The binder covers a surface of a DUF1795 domain-containing protein from Acidobacteriota where several strands, a helix and the neighbouring loops present a mix of aromatic, aliphatic and polar side chains.

Target sequence: MEDALRPSDHRRWTLRGLFRSIPMWIVPFPLLYFLVLSWGTVGDPIMALWWHVRHGNYASFNGHSFRLPLLWRSTNPDRGEIFRLSHSVQLNIDHAVGGIRNAQQAEAFQRQILATYGRGVEEGRFSLETIRAHDLSFLCVHENSAQPWALYLCVVPGTDWQIGLTGGQAGLDDARRILASAR

Starting design, a helical minibinder of 73 residues: SEERERVLAELREIKDALIEELERDPDAEGKEYIERFYEAAQAVPDDPEMRRLYLGLMSAVGNHALKRFLRQQ

Here is the predicted structure of the unmutated complex.
Amino acid sequence: MEDALRPSDHRRWTLRGLFRSIPMWIVPFPLLYFLVLSWGTVGDPIMALWWHVRHGNYASFNGHSFRLPLLWRSTNPDRGEIFRLSHSVQLNIDHAVGGIRNAQQAEAFQRQILATYGRGVEEGRFSLETIRAHDLSFLCVHENSAQPWALYLCVVPGTDWQIGLTGGQAGLDDARRILASAR
Amino acid sequence: SEERERVLAELREIKDALIEELERDPDAEGKEYIERFYEAAQAVPDDPEMRRLYLGLMSAVGNHALKRFLRQQ
Repeated sequence: MEDALRPSDHRRWTLRGLFRSIPMWIVPFPLLYFLVLSWGTVGDPIMALWWHVRHGNYASFNGHSFRLPLLWRSTNPDRGEIFRLSHSVQLNIDHAVGGIRNAQQAEAFQRQILATYGRGVEEGRFSLETIRAHDLSFLCVHENSAQPWALYLCVVPGTDWQIGLTGGQAGLDDARRILASAR
Repeated sequence: SEERERVLAELREIKDALIEELERDPDAEGKEYIERFYEAAQAVPDDPEMRRLYLGLMSAVGNHALKRFLRQQ
């Protein structure tokens, strides 16, 4: 406190004392380190926001477009790979070998999938759902499970599309909105 | 970490074995491999790599099942 009364001593020792006693030039390193560490948390929302600015909220697949909710983005517009944040929920639209011609074939395929890889709808562990969007009908089967690997599969009459979802029930409402937005 | 990597290696082996069986036998359903994958995957819930393995497995199964279905039509 008393050193402020001696300008010449204050000037010399104040500058040296500032560099030694006040870690001002080392404060940015912990802040920068914390910002680098926090990028893993805030980076995905920022990338999603940037994606929406760049693409106008729409992802494309095979000449169709899908409106993505906030925090969702597409990795590659031509591949039908759509995900939320750090891939905690992911919707894939792929080309399957061959194609489903009509709704009757799609329903038969859904029933074959249930018979092969799960329990029937009668047991309440699976649900069948149709999502209609413009000229497309998504005929879906999903497992009523909270597990992130629960079955989710859709086929579209008149296309060779196969649609899958990971993230279980957490992504189901968003997936419905995305598919219903198809044009 | 070592436990996680061991489980993921097991999942990769199960996926690869299933894909090989599906390629070898057009009529295979692979139920035993799928069930084993599900059981092992419970040890790594919400793991991004496990989810990618699952999607690859389901894509292969879906394509094989669709191919078999269309052949029978």

Initially, the binder's third helix runs from target Q90 and T166 on the strands to V97 in a loop and F109 on the helix. Its second helix meets target T116, Y117 and W149. Each mutant is made from, and compared with, the best design so far, called the parent. All structures and outcomes are computed predictions, without experimental confirmation.

## Mutant 1: G62→D

G62→D ranks lower than the parent. The glycine, on the third helix, only grazes target F109 and Q162, and the mutant has no reliable modelled placement. Burying a charge in these largely nonpolar surroundings is probably costly.

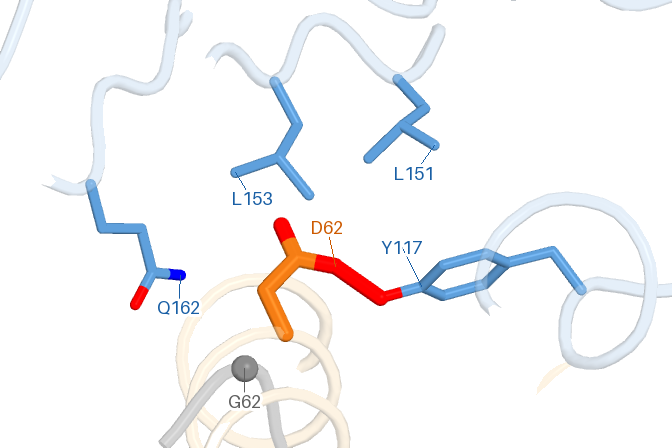
G62→D near target Y117, L151, L153 and Q162, with the old residue gray, the new one orange and the target's residues blue. In every panel, a dashed line is a polar contact in that particular model; only those that persist from model to model count as bonds in the text.

## Mutant 2: L55→F, L70→E

With L55→F and L70→E, the binder is predicted to bind more weakly. In the parent, L55 rests on target Q90 and T166, and L70 on target G98. The mutant's position is uncertain, and either added bulk at 55 or charge at 70 could be responsible.

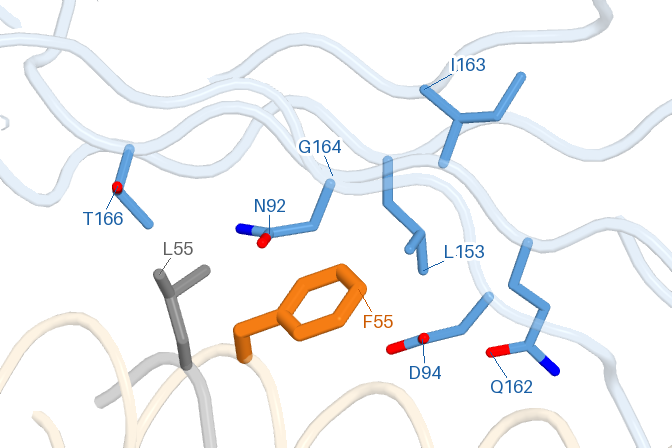
L55→F near target N92, L153, G164 and T166.

## Mutant 3: K31→E, G62→F

The mutant carrying K31→E and G62→F ranks higher and becomes the parent. On the second helix, position 31 trades contact with target T116 for a salt bridge to R119. F62 reaches target F109, I113, L153, C154, V155 and Q162, apparently filling a mostly hydrophobic space that glycine leaves empty and aspartate suits poorly. Binder R51 and Y54 also gain contacts. Both edits are plausible contributors, and their effects cannot be separated.

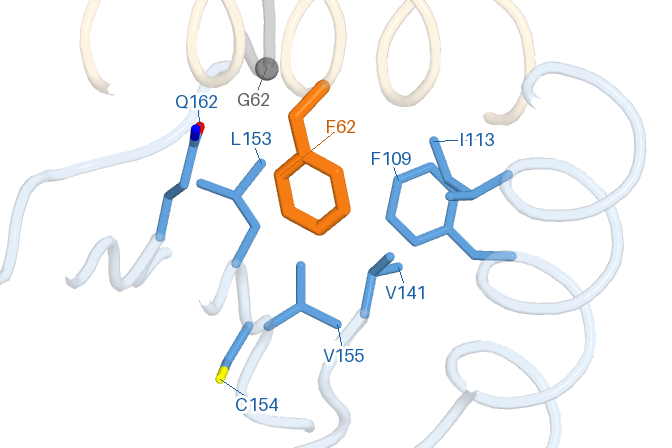
G62→F among target F109, I113, L153, V155 and Q162.

## Mutant 4: Q42→G, V61→F

Q42→G with V61→F ranks far lower. The parent's Q42 only brushes target Q147, while V61 lies against target Y117. Glycine may loosen the second helix, or phenylalanine may crowd the tyrosine, but no dependable complex emerges to distinguish these possibilities.

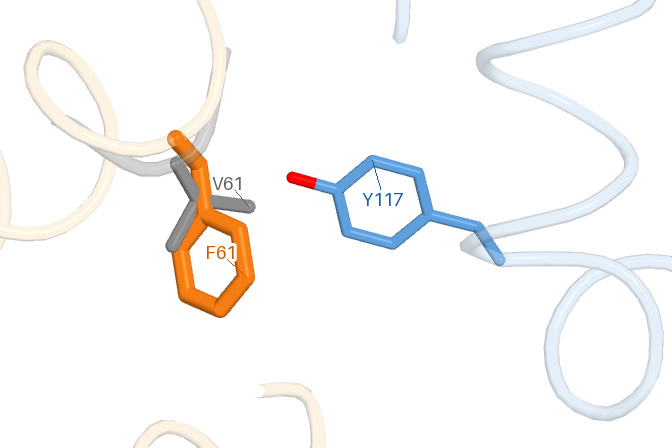
V61→F beside target Y117.

## Mutant 5: E35→R, M58→V

Predicted binding is much weaker with E35→R and M58→V. Beforehand, E35 lightly contacts target R119 and R125, and M58 sits on target L151. The new contacts are uncertain, but arginine could repel the target's arginines, and the shorter valine could leave a gap.

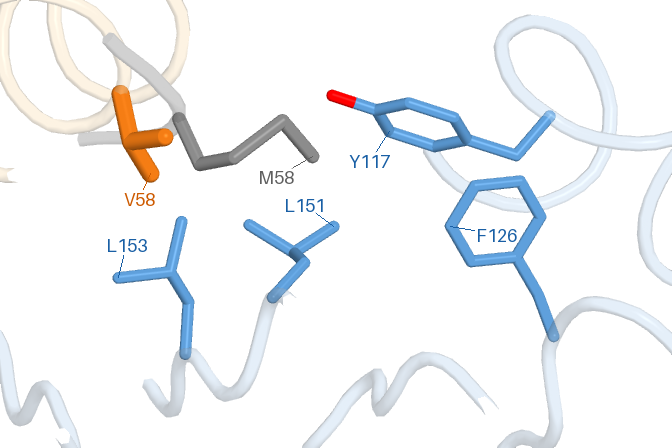
M58→V near target Y117, F126, L151 and L153.

## Mutant 6: Q42→H, F69→S

Together, Q42→H and F69→S rank lower. Late in the third helix, F69 lies across target Q105, A108, F109 and Q112, whereas serine keeps only A108 and F109. H42 makes no lasting contact. Elsewhere, binder N63 gains a hydrogen bond to target Q162, while binder I34 and R51 lose contacts. Reduced packing at 69 may contribute to the decline.

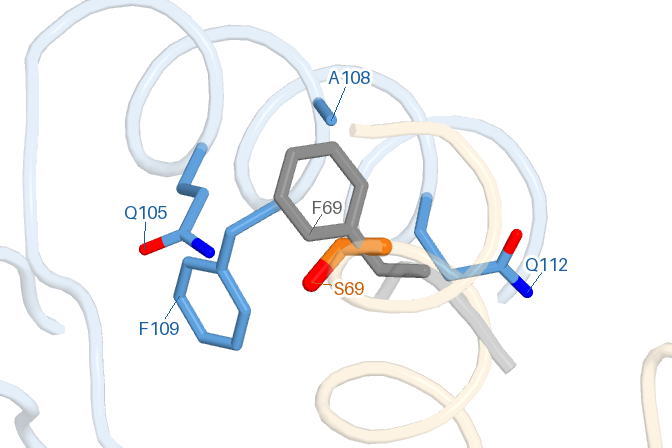
F69→S against target Q105, A108, F109 and Q112.

## Mutant 7: L55→Q, F69→Y

Combining L55→Q and F69→Y gives a design that ranks far lower and cannot be placed reliably. Both edits put polar groups where nonpolar side chains pack, L55 on target G164 and T166 and F69 on the target helix. Either group might be buried without a hydrogen-bond partner.

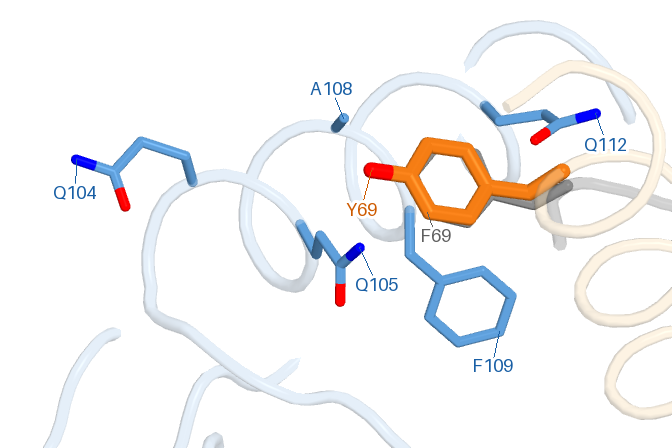
F69→Y near target Q104, Q105, A108, F109 and Q112.

## Mutant 8: Q42→K, Y54→Q

The Q42→K, Y54→Q mutant is predicted to bind far more weakly. On the parent's third helix, Y54 hydrogen-bonds to target E143 and presses against W149 and L151, while binder Q42 is peripheral. Losing the ring is a plausible cause, although the new geometry is unresolved and the lysine may also matter.

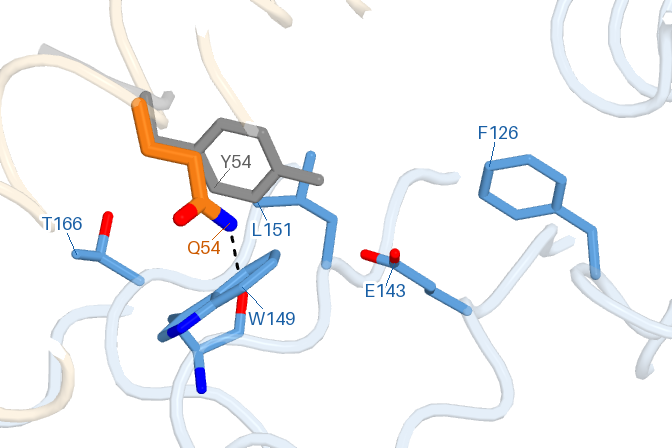
Y54→Q near target E143, W149 and L151.

## Mutant 9: F69→L

F69→L alone ranks far lower. The parent's ring spans target Q105, A108, F109 and Q112, and with leucine no clear binding arrangement is found. Hydrophobic character by itself appears insufficient here.

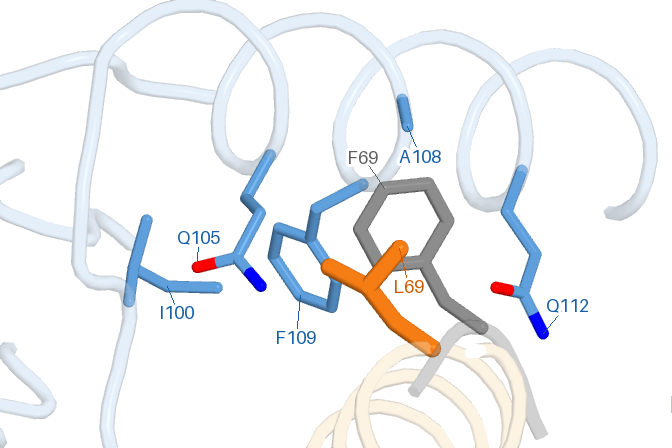
F69→L near target I100, Q105, A108, F109 and Q112.

## Mutant 10: F69→N

With F69→N, expected binding is much weaker. The mutant's contacts cannot be assigned, but a small polar amide is probably a poor substitute for a ring covering target A108 and F109.

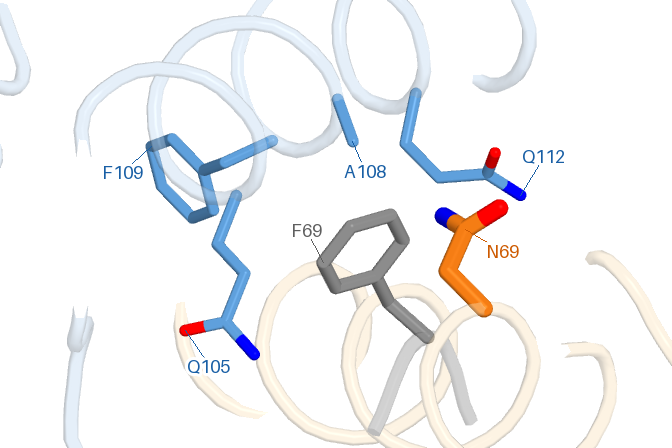
F69→N beside target Q105, A108, F109 and Q112.

## Mutant 11: F69→M

F69→M ranks far below the parent, and its placement is uncertain. Methionine is nonpolar and fairly large but flexible, which suggests that the patch around target F109 prefers the flat, rigid shape of phenylalanine.

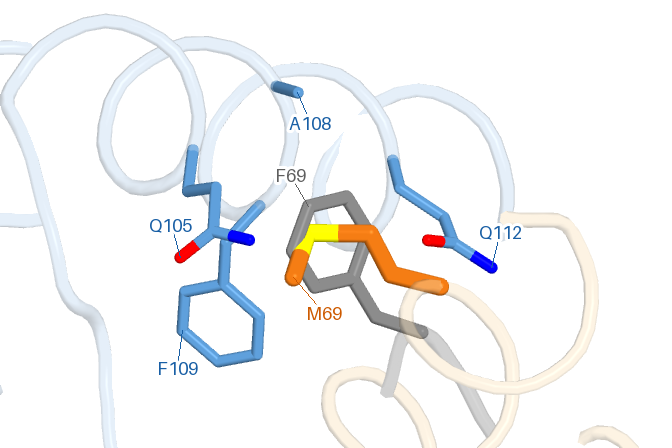
F69→M facing target Q105, A108, F109 and Q112.

## Mutant 12: E31→H, F69→I

The pairing of E31→H and F69→I ranks lower. It removes both the charge that pairs with target R119 and the ring on the target helix. Without a trustworthy complex, contacts cannot explain why the drop is milder than for the single edits at 69.

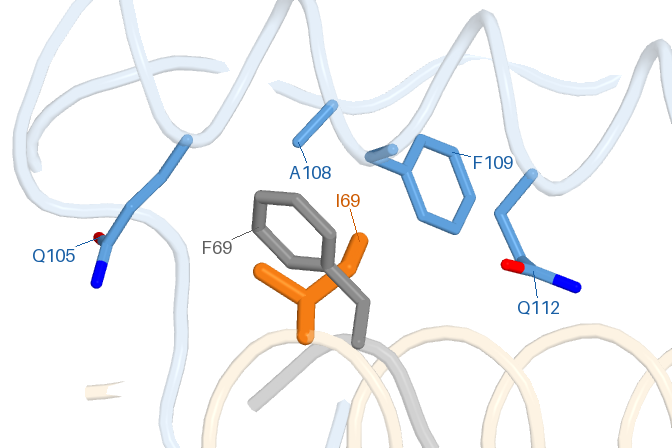
F69→I alongside target Q105, A108, F109 and Q112.

## Mutant 13: Q73→W

The Q73→W mutant is predicted to bind more weakly. The binder's terminal glutamine only skims target Q105, and tryptophan yields no well-defined complex. So marginal a contact does little to explain the loss.

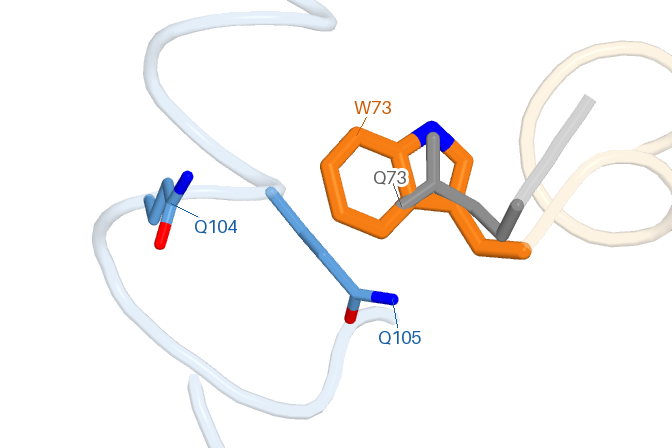
Q73→W near target Q104 and Q105.

## Mutant 14: R6→A

R6→A ranks higher and is carried forward. This position on the first helix has no persistent target contact before or after, so the interface offers no explanation. Alanine favors helices, and an effect on the binder's own fold is possible.

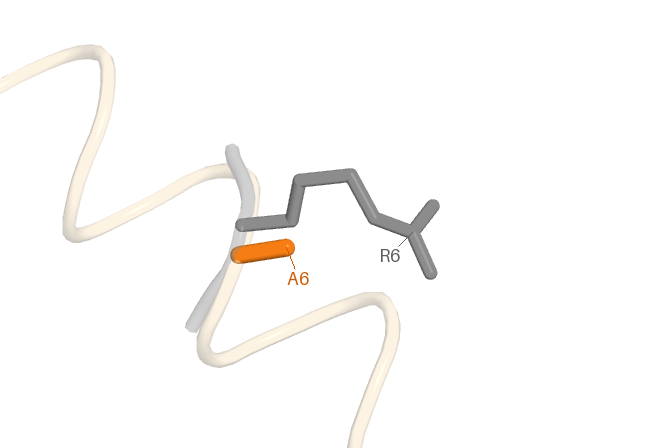
R6→A, with no target residue close enough to be drawn.

## Mutant 15: Q42→M, L70→A

Q42→M with L70→A ranks far lower. In the current parent, Q42 hydrogen-bonds to target Q147; methionine packs against Q147 and W149 but gives up that bond. A70 no longer reaches target G98. Binder E29 also loses its packing against target Y117, and binder Y54 its hydrogen bond to target R125. These losses presumably outweigh the new packing.

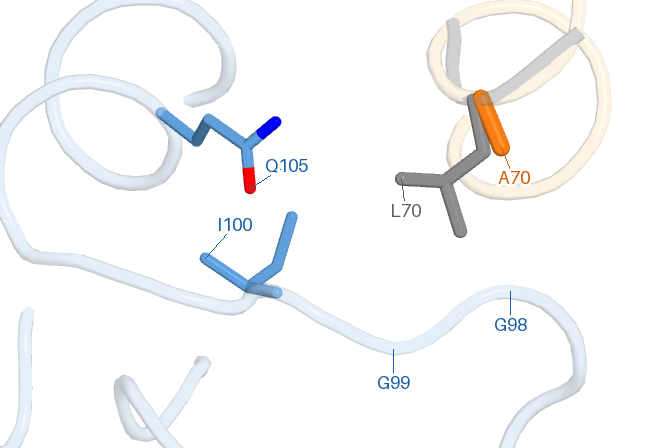
L70→A near target G98, G99, I100 and Q105.

## Mutant 16: L66→R

The L66→R mutant is predicted to bind more tightly and becomes the parent. Leucine at this third-helix position contacts target I100 and F109. Arginine keeps F109, reaches A96 and hydrogen-bonds to the target backbone at G98 and W161. Its long stem probably preserves nonpolar packing while its tip satisfies backbone carbonyls. Nearby, binder F62 gains target L151, while binder A65 and F69 lose target F109 and I100, respectively.

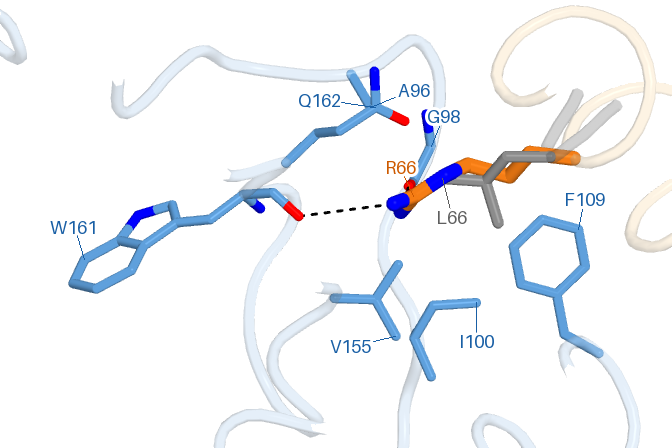
L66→R among target A96, G98, I100, F109 and W161.

## Mutant 17: Y38→Q, K67→R

With Y38→Q and K67→R the design ranks higher, and both edits are kept. Each position retains its partner, target W149 for 38 and target V97 for 67. Binder E29 gains a salt bridge to target R119, so the benefit may be indirect and cannot be assigned to either edit.

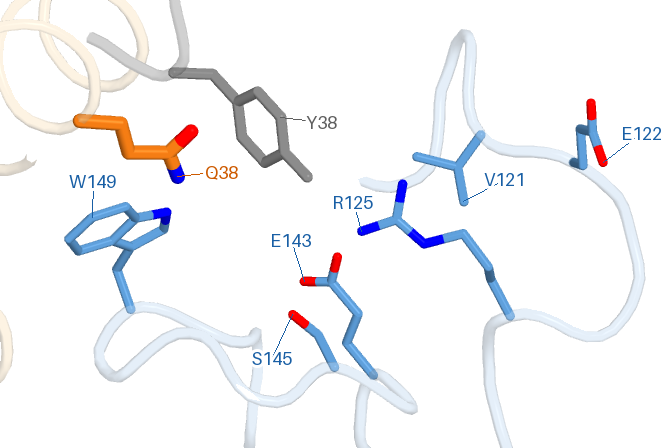
Y38→Q near target R125, E143, S145 and W149.

## Mutant 18: R67→F

R67→F ranks far lower. Arginine lies against target V97, as lysine does in earlier parents, but the phenylalanine mutant has no reliable placement. A long, flexible, positively charged side chain seems to suit this loop better than a rigid ring.

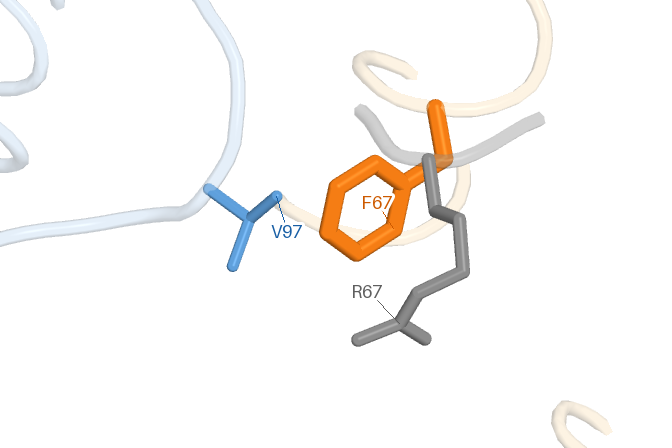
R67→F beside target V97.

## The final design and the target's preferences

The best design is mutant 17, which carries R6→A, K31→E, Y38→Q, G62→F, L66→R and K67→R. It ranks far higher than the start, and its interface is predicted with confidence.

Final sequence: SEEREAVLAELREIKDALIEELERDPDAEGEEYIERFQEAAQAVPDDPEMRRLYLGLMSAVFNHARRRFLRQQ

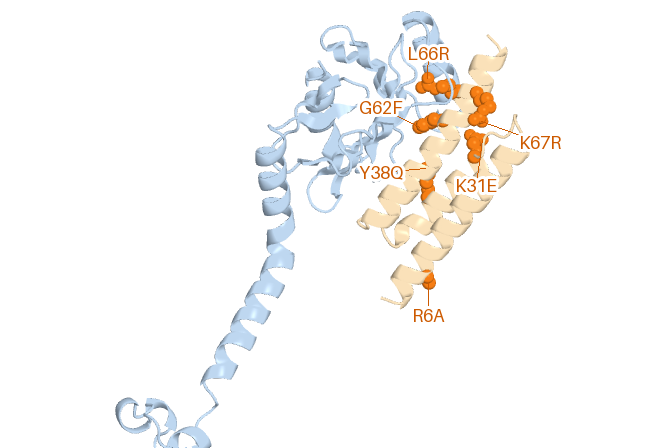
The final complex, with the target pale blue, the binder pale orange and the side chains that differ from the start as orange spheres.

The predictions favor an interface carried mainly by the binder's third helix. Single edits support phenylalanine at 69 against target A108 and F109, arginine at 66 for the target backbone at G98 and W161, and arginine over phenylalanine at 67 beside target V97. Away from the interface, they favor alanine at 6.

Paired edits give less direct support for phenylalanine at 62 against target I113, L151 and L153, and for glutamate at 31, which joins binder E29 in pairing with target R119. They also argue for keeping binder L55, M58, V61 and L70 nonpolar and at their present sizes, and for tyrosine at 54 and glutamine at 38 and 42 around target W149.

The predictions disfavor aspartate at 62, phenylalanine at 67, tryptophan at 73 and every tested replacement of F69, including the hydrophobic ones.